Side-Chain Changes in a Minibinder for a MazG-like Protein

The target was a MazG-like family protein from Bacillota. Its binding site was a long helical surface in the N-terminal part of the chain, where charged side chains alternated with small nonpolar residues and tryptophans.

Target sequence: MDRDVDLAKRAKIIEWLKTELVDQLSHLLKGMWEGSQHKIVDGLASLIASCYILGRRLGISPRKLDEAILDKMKQHREEGHQLEEWYGDISVLEDHLRKR

Starting binder, 88 residues: GIPELKAQVKATERKIEATHKIADKLIEAITNALTAAANGDGSAEALKELIMSLFAQLKGKYQQAVFYDSQIIDLEDEIQKLEAEAAQ

Co-folded model of the target and the binder:
């Protein structure tokens, strides 16, 4: 009843957020192809923000998402990751997320 | 009536499922095109144009799903009103 309408509204919002993710990824790729720093930053920031908003609509708090990211980064570091070996990227991201 | 409205909800849900199947095929096509571009296969400019076209088509399918969800919202609102009237 009220629950059925609420479920449909949640489904609509989730589908709409998918359109946002597609646009943001397209914008990021175009920025990379053009070498446009501001388009790259805009695309990354928009995509990351939309992932957190989508997480909330799916019942995943930003805190829980941060914890999941940290767990995945720890796993990658322990299993070996080429970007960590070459640049320390996993460690940099882990340190950043732990200080938030 | 209520049974007919519920049947329309189910029919619309099936349209969403069909839309998602097409979206899944578009995702696969995008993945293949990105892989081809990374491997240096074919014309880089042609692959970029193809990838952007596939992204536009994928967005269109999710927009179609939004439209169907709006139809379900309207149908469920009507069902709720009729159920409330029948309970009175």
């Amino acid at each position: 009843m009220d629950r059925d309408v609420d479920l449909a509204k949640r489904a609509k919002i989730i589908e709409w957020l998918k359109t946002e993710l597609v646009d943001q990824l397209s914008h990021l790729l175009k920025g990379m192809w053009e070498g446009s720093q501001h388009k790259i930053v805009d695309g990354l920031a928009s995509l990351i923000a939309s992932c957190y908003i989508l997480g909330r609509r799916l019942g995943i708090s930003p805190r829980k998402l941060d914890e999941a990211i940290l767990d995945k980064m720890k796993q990658h570091r322990e299993e070996g990751h080429q970007l960590e070996e070459w640049y320390g990227d996993i460690s940099v991201l882990e340190d950043h997320l732990r200080k938030r | 009536g209520i049974p007919e409205l519920k049947a329309q909800v189910k029919a619309t849900e099936r349209k969403i499922e069909a839309t998602h199947k097409i979206a899944d095929k578009l995702i696969e096509a995008i993945t293949n095109a990105l892989t081809a571009a990374a491997n240096g296969d074919g014309s880089a400019e042609a692959l970029k144009e193809l990838i952007m076209s596939l992204f536009a088509q994928l967005k269109g399918k999710y927009q179609q799903a939004v439209f169907y969800d709006s139809q379900i919202i309207d149908l469920e609102d009507e069902i709720q009103k009729l159920e409330a009237e029948a309970a009175q």

All structures and binding effects described here came from computation, and none was measured. In the starting model, the binder's second helix ran along the site, from target Trp33 at one end to target Asp2 at the other, and every change fell in this helix. Each step modified the best design so far, called the template, and was judged against it.

The first step was F55L, and this variant, set against the starting template, was predicted to be a stronger binder. Binder Phe55 had rested against target Val22, Leu25 and Leu29. Leucine kept Val22 and exchanged the two leucines for Ser26, while binder Lys59 also came to touch Val22. The smaller hydrophobic side chain may have let the helices settle together more comfortably. F55L was carried forward.

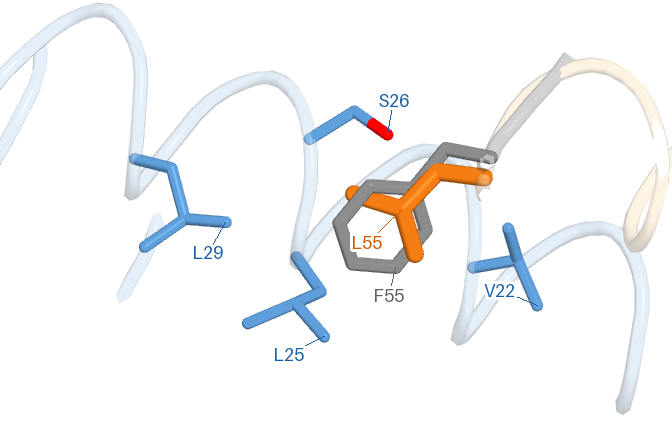
F55L is shown with target Val22, Leu25, Ser26 and Leu29, with the old side chain in gray, the new one in orange and target residues in blue. Here and below, any dashes link polar atoms that lie close in one sampled model; the text follows the consensus of the predictions, so the two can differ.

In the second step, the D77W variant performed worse than the template in the predictions. Both aspartate and tryptophan lay against target Val5, so the large ring found no additional partner and probably left much of its nonpolar surface exposed. The change was set aside.

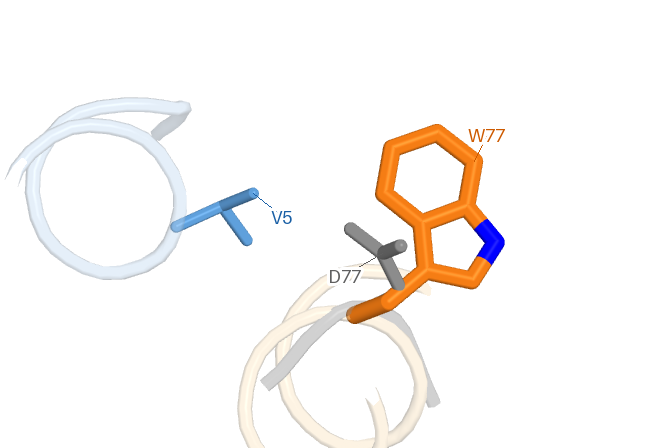
D77W is shown beside target Val5.

The I73Y variant came next, and it seemed from the modelling to bind far less strongly than the template. Binder Ile73 had nestled among target Ala8, Lys9 and Lys12. The variant could not be placed reliably on the target, so its contacts were unknown. A long, rigid ring may have been too large for a spot where the helices approached closely. Isoleucine stayed.

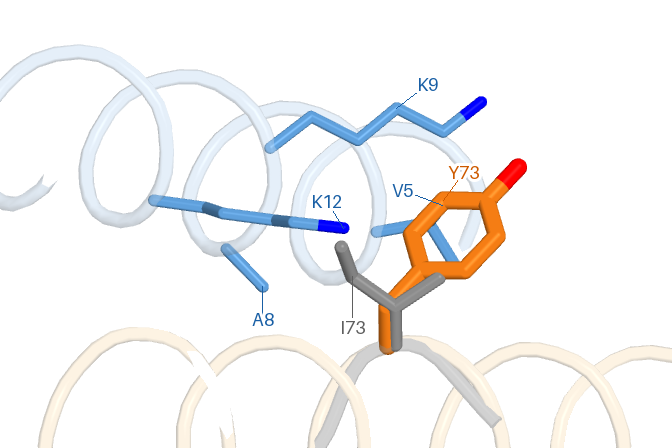
The I73Y variant is laid onto the template's pose, near target Val5, Ala8, Lys9 and Lys12.

K48V, the fourth step, rendered the binder far less potent in predicted binding and was not kept. Binder Lys48 had leaned on target Trp33, and valine touched the same residue, so the contacts alone did not explain the loss. Lysine can lay a long chain across an indole ring and bring a positive charge near its face, and a short, branched valine plausibly offered a poor substitute.

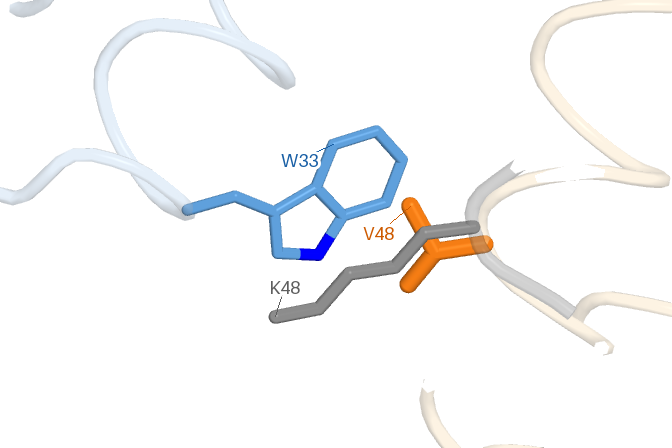
K48V is shown next to target Trp33.

Following D77K + Q80Y, the binder was predicted to bind more strongly. Lys77 preserved the contact with target Val5, although it brought a like charge close to target Lys9. Binder Gln80 had touched target Met1 and hydrogen-bonded to Asp2, whereas Tyr80 lay against Asp2. The ring may have covered this end of the site better, or replacing an acid with a base may have suited the target's aspartate-rich N-terminus. Neither change was tested alone, so neither could take the credit. Both entered the template.

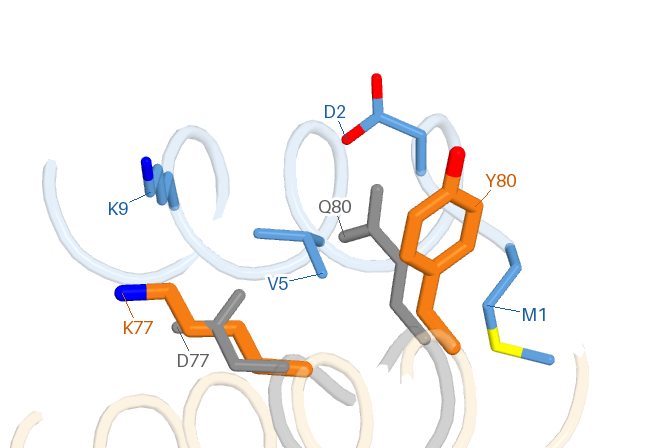
D77K + Q80Y is shown with target Met1, Asp2, Val5 and Lys9.

The V66I + I73M variant, set against this new template, was computed to be a far weaker binder. Binder Val66 had sat among target Lys12, Glu15 and Trp16, and Ile73 against Ala8, Lys9 and Lys12. No trustworthy arrangement of the variant complex emerged. Both changes preserved hydrophobic character, which suggested a problem of shape, but the fault could have lain with either or both. The pair was dropped.

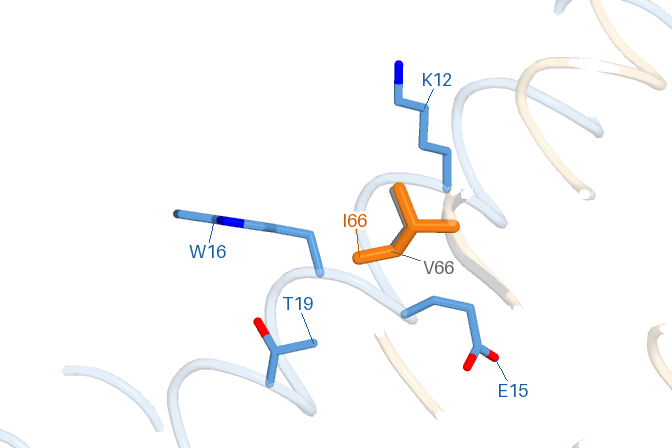
V66I is shown with the variant superposed on the template's pose, beside target Lys12, Glu15, Trp16 and Thr19.

In the seventh step, the D69Y variant was predicted to perform better than the template. Binder Asp69 had contacted target Ala11 and Lys12, and tyrosine retained both while extending to Glu15. The ring probably covered the alanine and the hydrocarbon stems of the charged residues more fully, and it also removed a negative charge from the neighborhood of Glu15. This variant became the template.

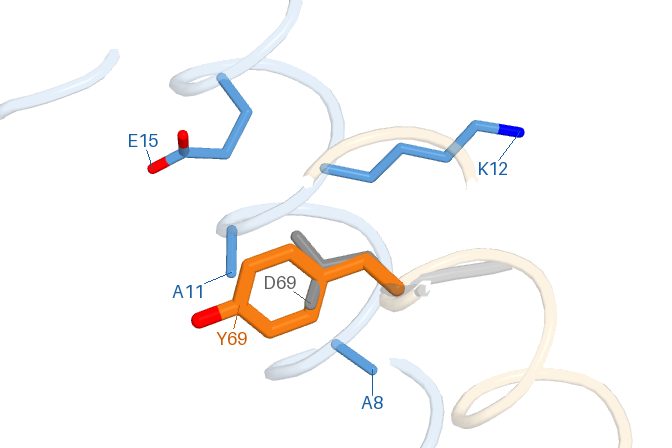
D69Y is shown among target Ala8, Ala11, Lys12 and Glu15.

The I73V variant seemed, by computation, to bind about as strongly as the template. Valine held on to target Ala8 and Lys9 but no longer reached Lys12. Elsewhere, binder Ile72 gained contact with target Ala8, and binder Gln63 lost contact with target Thr19. A smaller branched residue was evidently tolerated, perhaps because its neighbor shared the packing. With no advantage to adopt, the template kept Ile73.

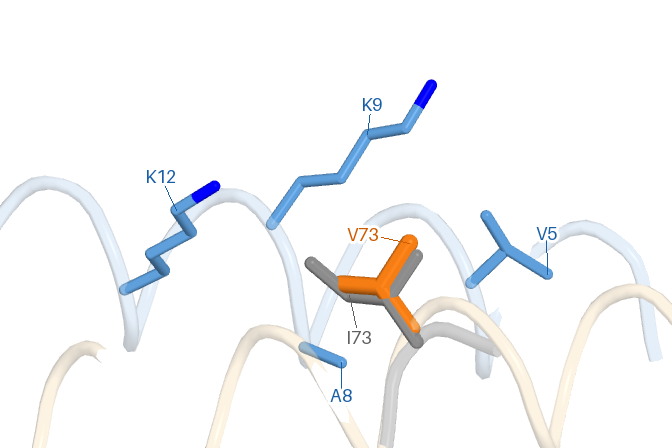
I73V is shown with target Val5, Ala8, Lys9 and Lys12.

Q63T, the ninth step, was expected to leave the binder as potent as the template. Binder Gln63 had rested on target Thr19, which the shorter threonine only grazed. That contact therefore appeared to contribute little, and the template was unchanged.

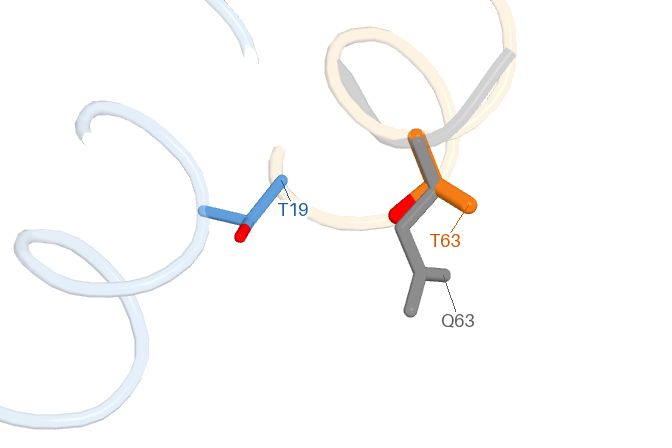
Q63T is shown opposite target Thr19.

Following Y62M, the binder bound far more weakly in the predictions. Binder Tyr62 had spanned target Lys18 and Val22, but methionine met only Lys18. Binder Lys59 and Gln63 also lost their contacts with target Thr19. A flexible chain apparently could not replace the broad ring, which may have helped seat the middle of the helix. Tyrosine was retained.

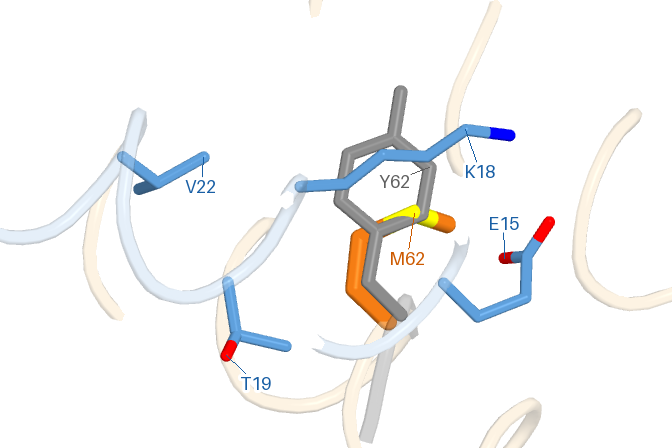
Y62M is shown with target Glu15, Lys18, Thr19 and Val22.

The Y62F variant, set against the template, was modelled as an equivalent binder. Phenylalanine covered target Lys18 and Val22 as tyrosine had, although binder Gln63 again parted from target Thr19. Read alongside the methionine result, this implied that the aromatic ring mattered and its hydroxyl was dispensable. The template kept Tyr62.

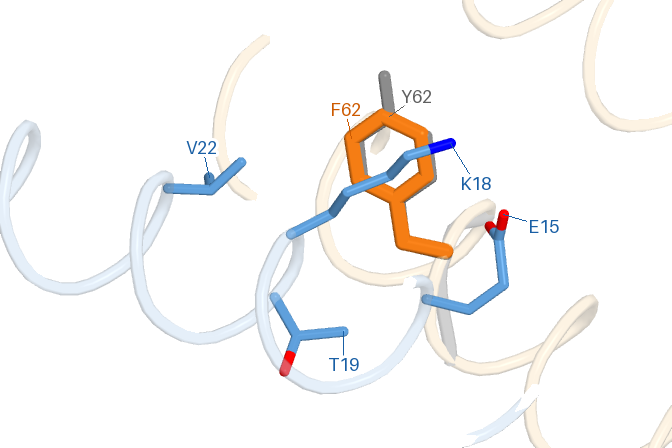
Y62F is shown alongside target Glu15, Lys18, Thr19 and Val22.

In the twelfth step, the Q63Y variant performed on par with the template in computed binding. Tyrosine lay against target Thr19, just as glutamine had, and found nothing further. Since neither a smaller nor a larger residue had altered the outcome, binder position 63 appeared permissive. Glutamine remained.

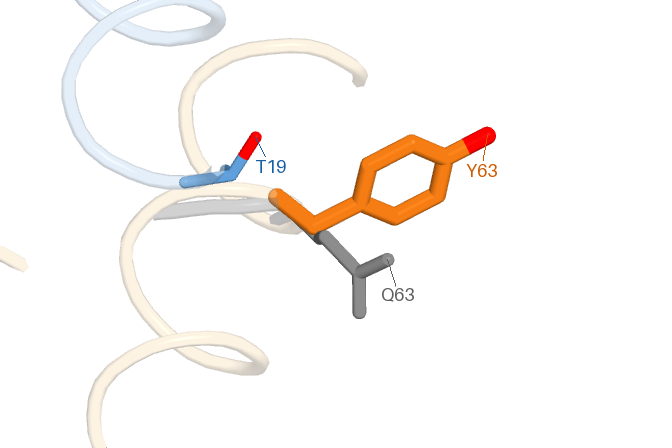
Q63Y is shown beside target Thr19.

It seemed from the model that the next variant, A65T, bound about as strongly as the template. Binder Ala65 had touched target Glu15, and threonine added a hydrogen bond to that residue, while binder Lys59 slipped away from target Thr19. The new bond may only have repaid the cost of displacing water from the polar groups, or been offset by the lost contact. The change was not adopted.

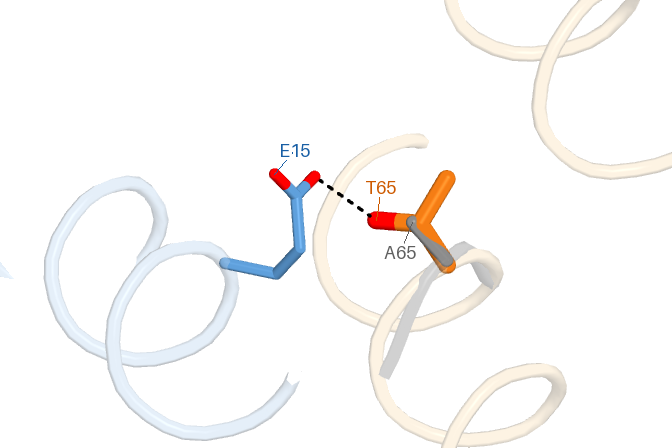
A65T is shown next to target Glu15.

E76N, in turn, left the predicted potency of binding level with the template's. Binder Glu76 had lain against target Asp4 and Val5, with its negative charge near that of Asp4. Asparagine kept both contacts, removed the like charge and hydrogen-bonded to the backbone of Asp4. These seemingly favorable differences brought no clear gain, possibly because solvent already screened the repulsion. Glutamate stayed in place.

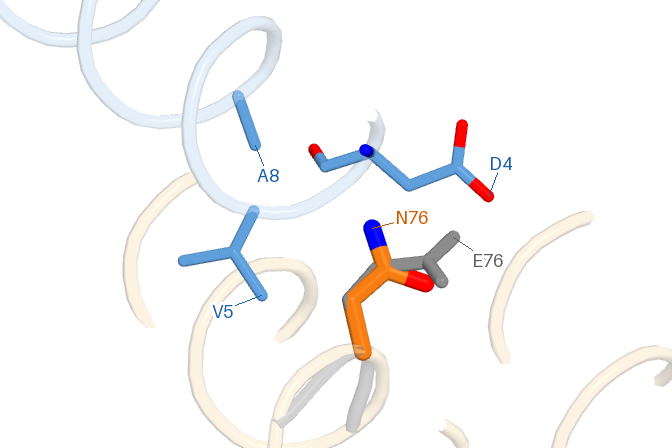
E76N is shown with target Asp4, Val5 and Ala8.

Following E76Y, the binder was expected to bind about as strongly as before. Tyrosine also removed the like charge and touched target Asp4, but it gave up Val5. An acid, an amide and an aromatic ring had thus fared alike, suggesting that the target demanded little of binder position 76. The template was left as it was.

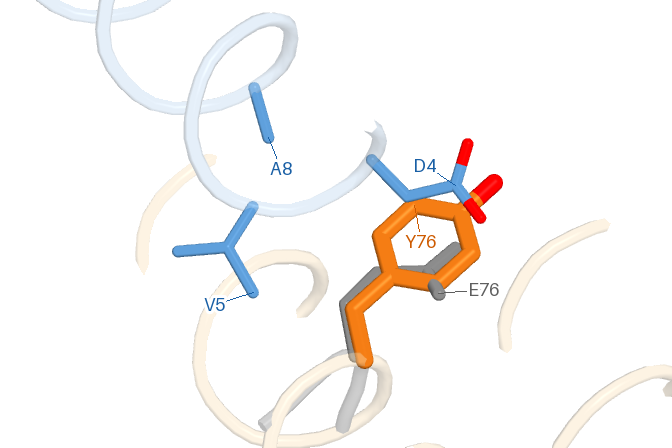
E76Y is shown near target Asp4, Val5 and Ala8.

The Y69F variant, compared with the template, was predicted to be an equivalent binder. Phenylalanine reproduced the tyrosine's contacts with target Ala11, Lys12 and Glu15. The earlier gain at this position therefore probably came from the ring, the removal of the aspartate or both, with little help from the hydroxyl. Tyr69 was kept.

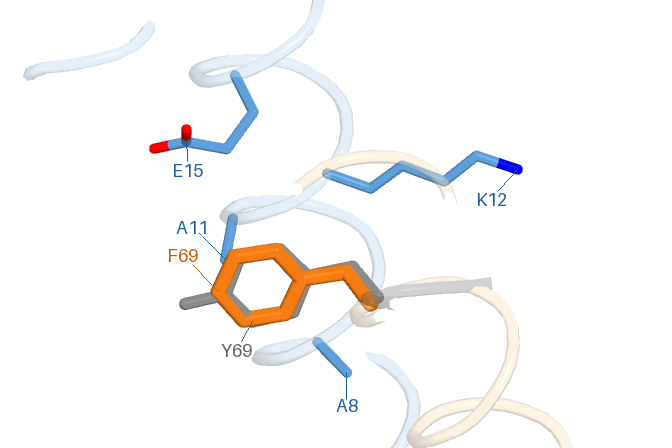
Y69F is shown among target Ala8, Ala11, Lys12 and Glu15.

In the seventeenth step, the I73E variant performed on par with the template in the predictions. Where isoleucine had rested against target Ala8, Lys9 and Lys12, glutamate touched Lys9 and formed a salt bridge with Lys12. Binder Ile72 picked up target Ala8, binder Ser70 lost its hydrogen bond to target Lys12, and binder Lys77 no longer lay close to target Lys9. Better charge pairing may have balanced the lost packing and hydrogen bond. The change was not carried forward.

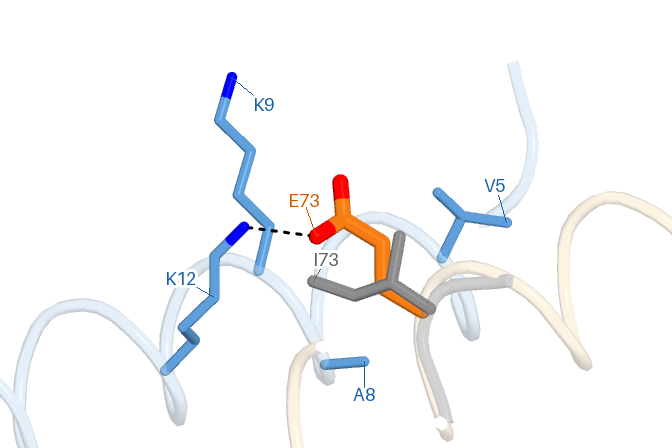
I73E is shown with target Val5, Ala8, Lys9 and Lys12.

The best design overall was therefore the template established in the seventh step, carrying F55L + D69Y + D77K + Q80Y. It was predicted to bind far better than the starting design, and its interface was modelled with confidence.

Final binder: GIPELKAQVKATERKIEATHKIADKLIEAITNALTAAANGDGSAEALKELIMSLLAQLKGKYQQAVFYYSQIIDLEKEIYKLEAEAAQ

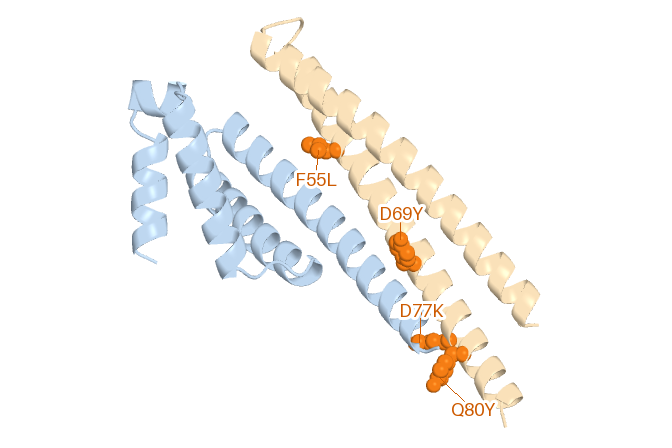
The whole final complex is shown with the target in pale blue, the binder in pale orange and the side chains that differ from the start as orange spheres.

Taken together, the predictions favored a long binder helix with well-fitted side chains at positions 48, 55, 62, 69 and 73. They preferred lysine to valine at 48, against target Trp33, and leucine to phenylalanine at 55, against target Val22 and Ser26. They favored an aromatic ring at 62, across target Lys18 and Val22, and another at 69, over target Ala11, Lys12 and Glu15, with tyrosine or phenylalanine serving at either. Position 73 accepted isoleucine, valine or a glutamate paired with target Lys12. Near the target's N-terminus, binder Lys77 and Tyr80 were favored as a pair.

The changes tried at binder positions 63, 65 and 76 made little predicted difference, even when they added a hydrogen bond. The choices the predictions most strongly discouraged were valine at 48, methionine at 62, tyrosine at 73 and the combination of Ile66 with Met73, followed by tryptophan at 77.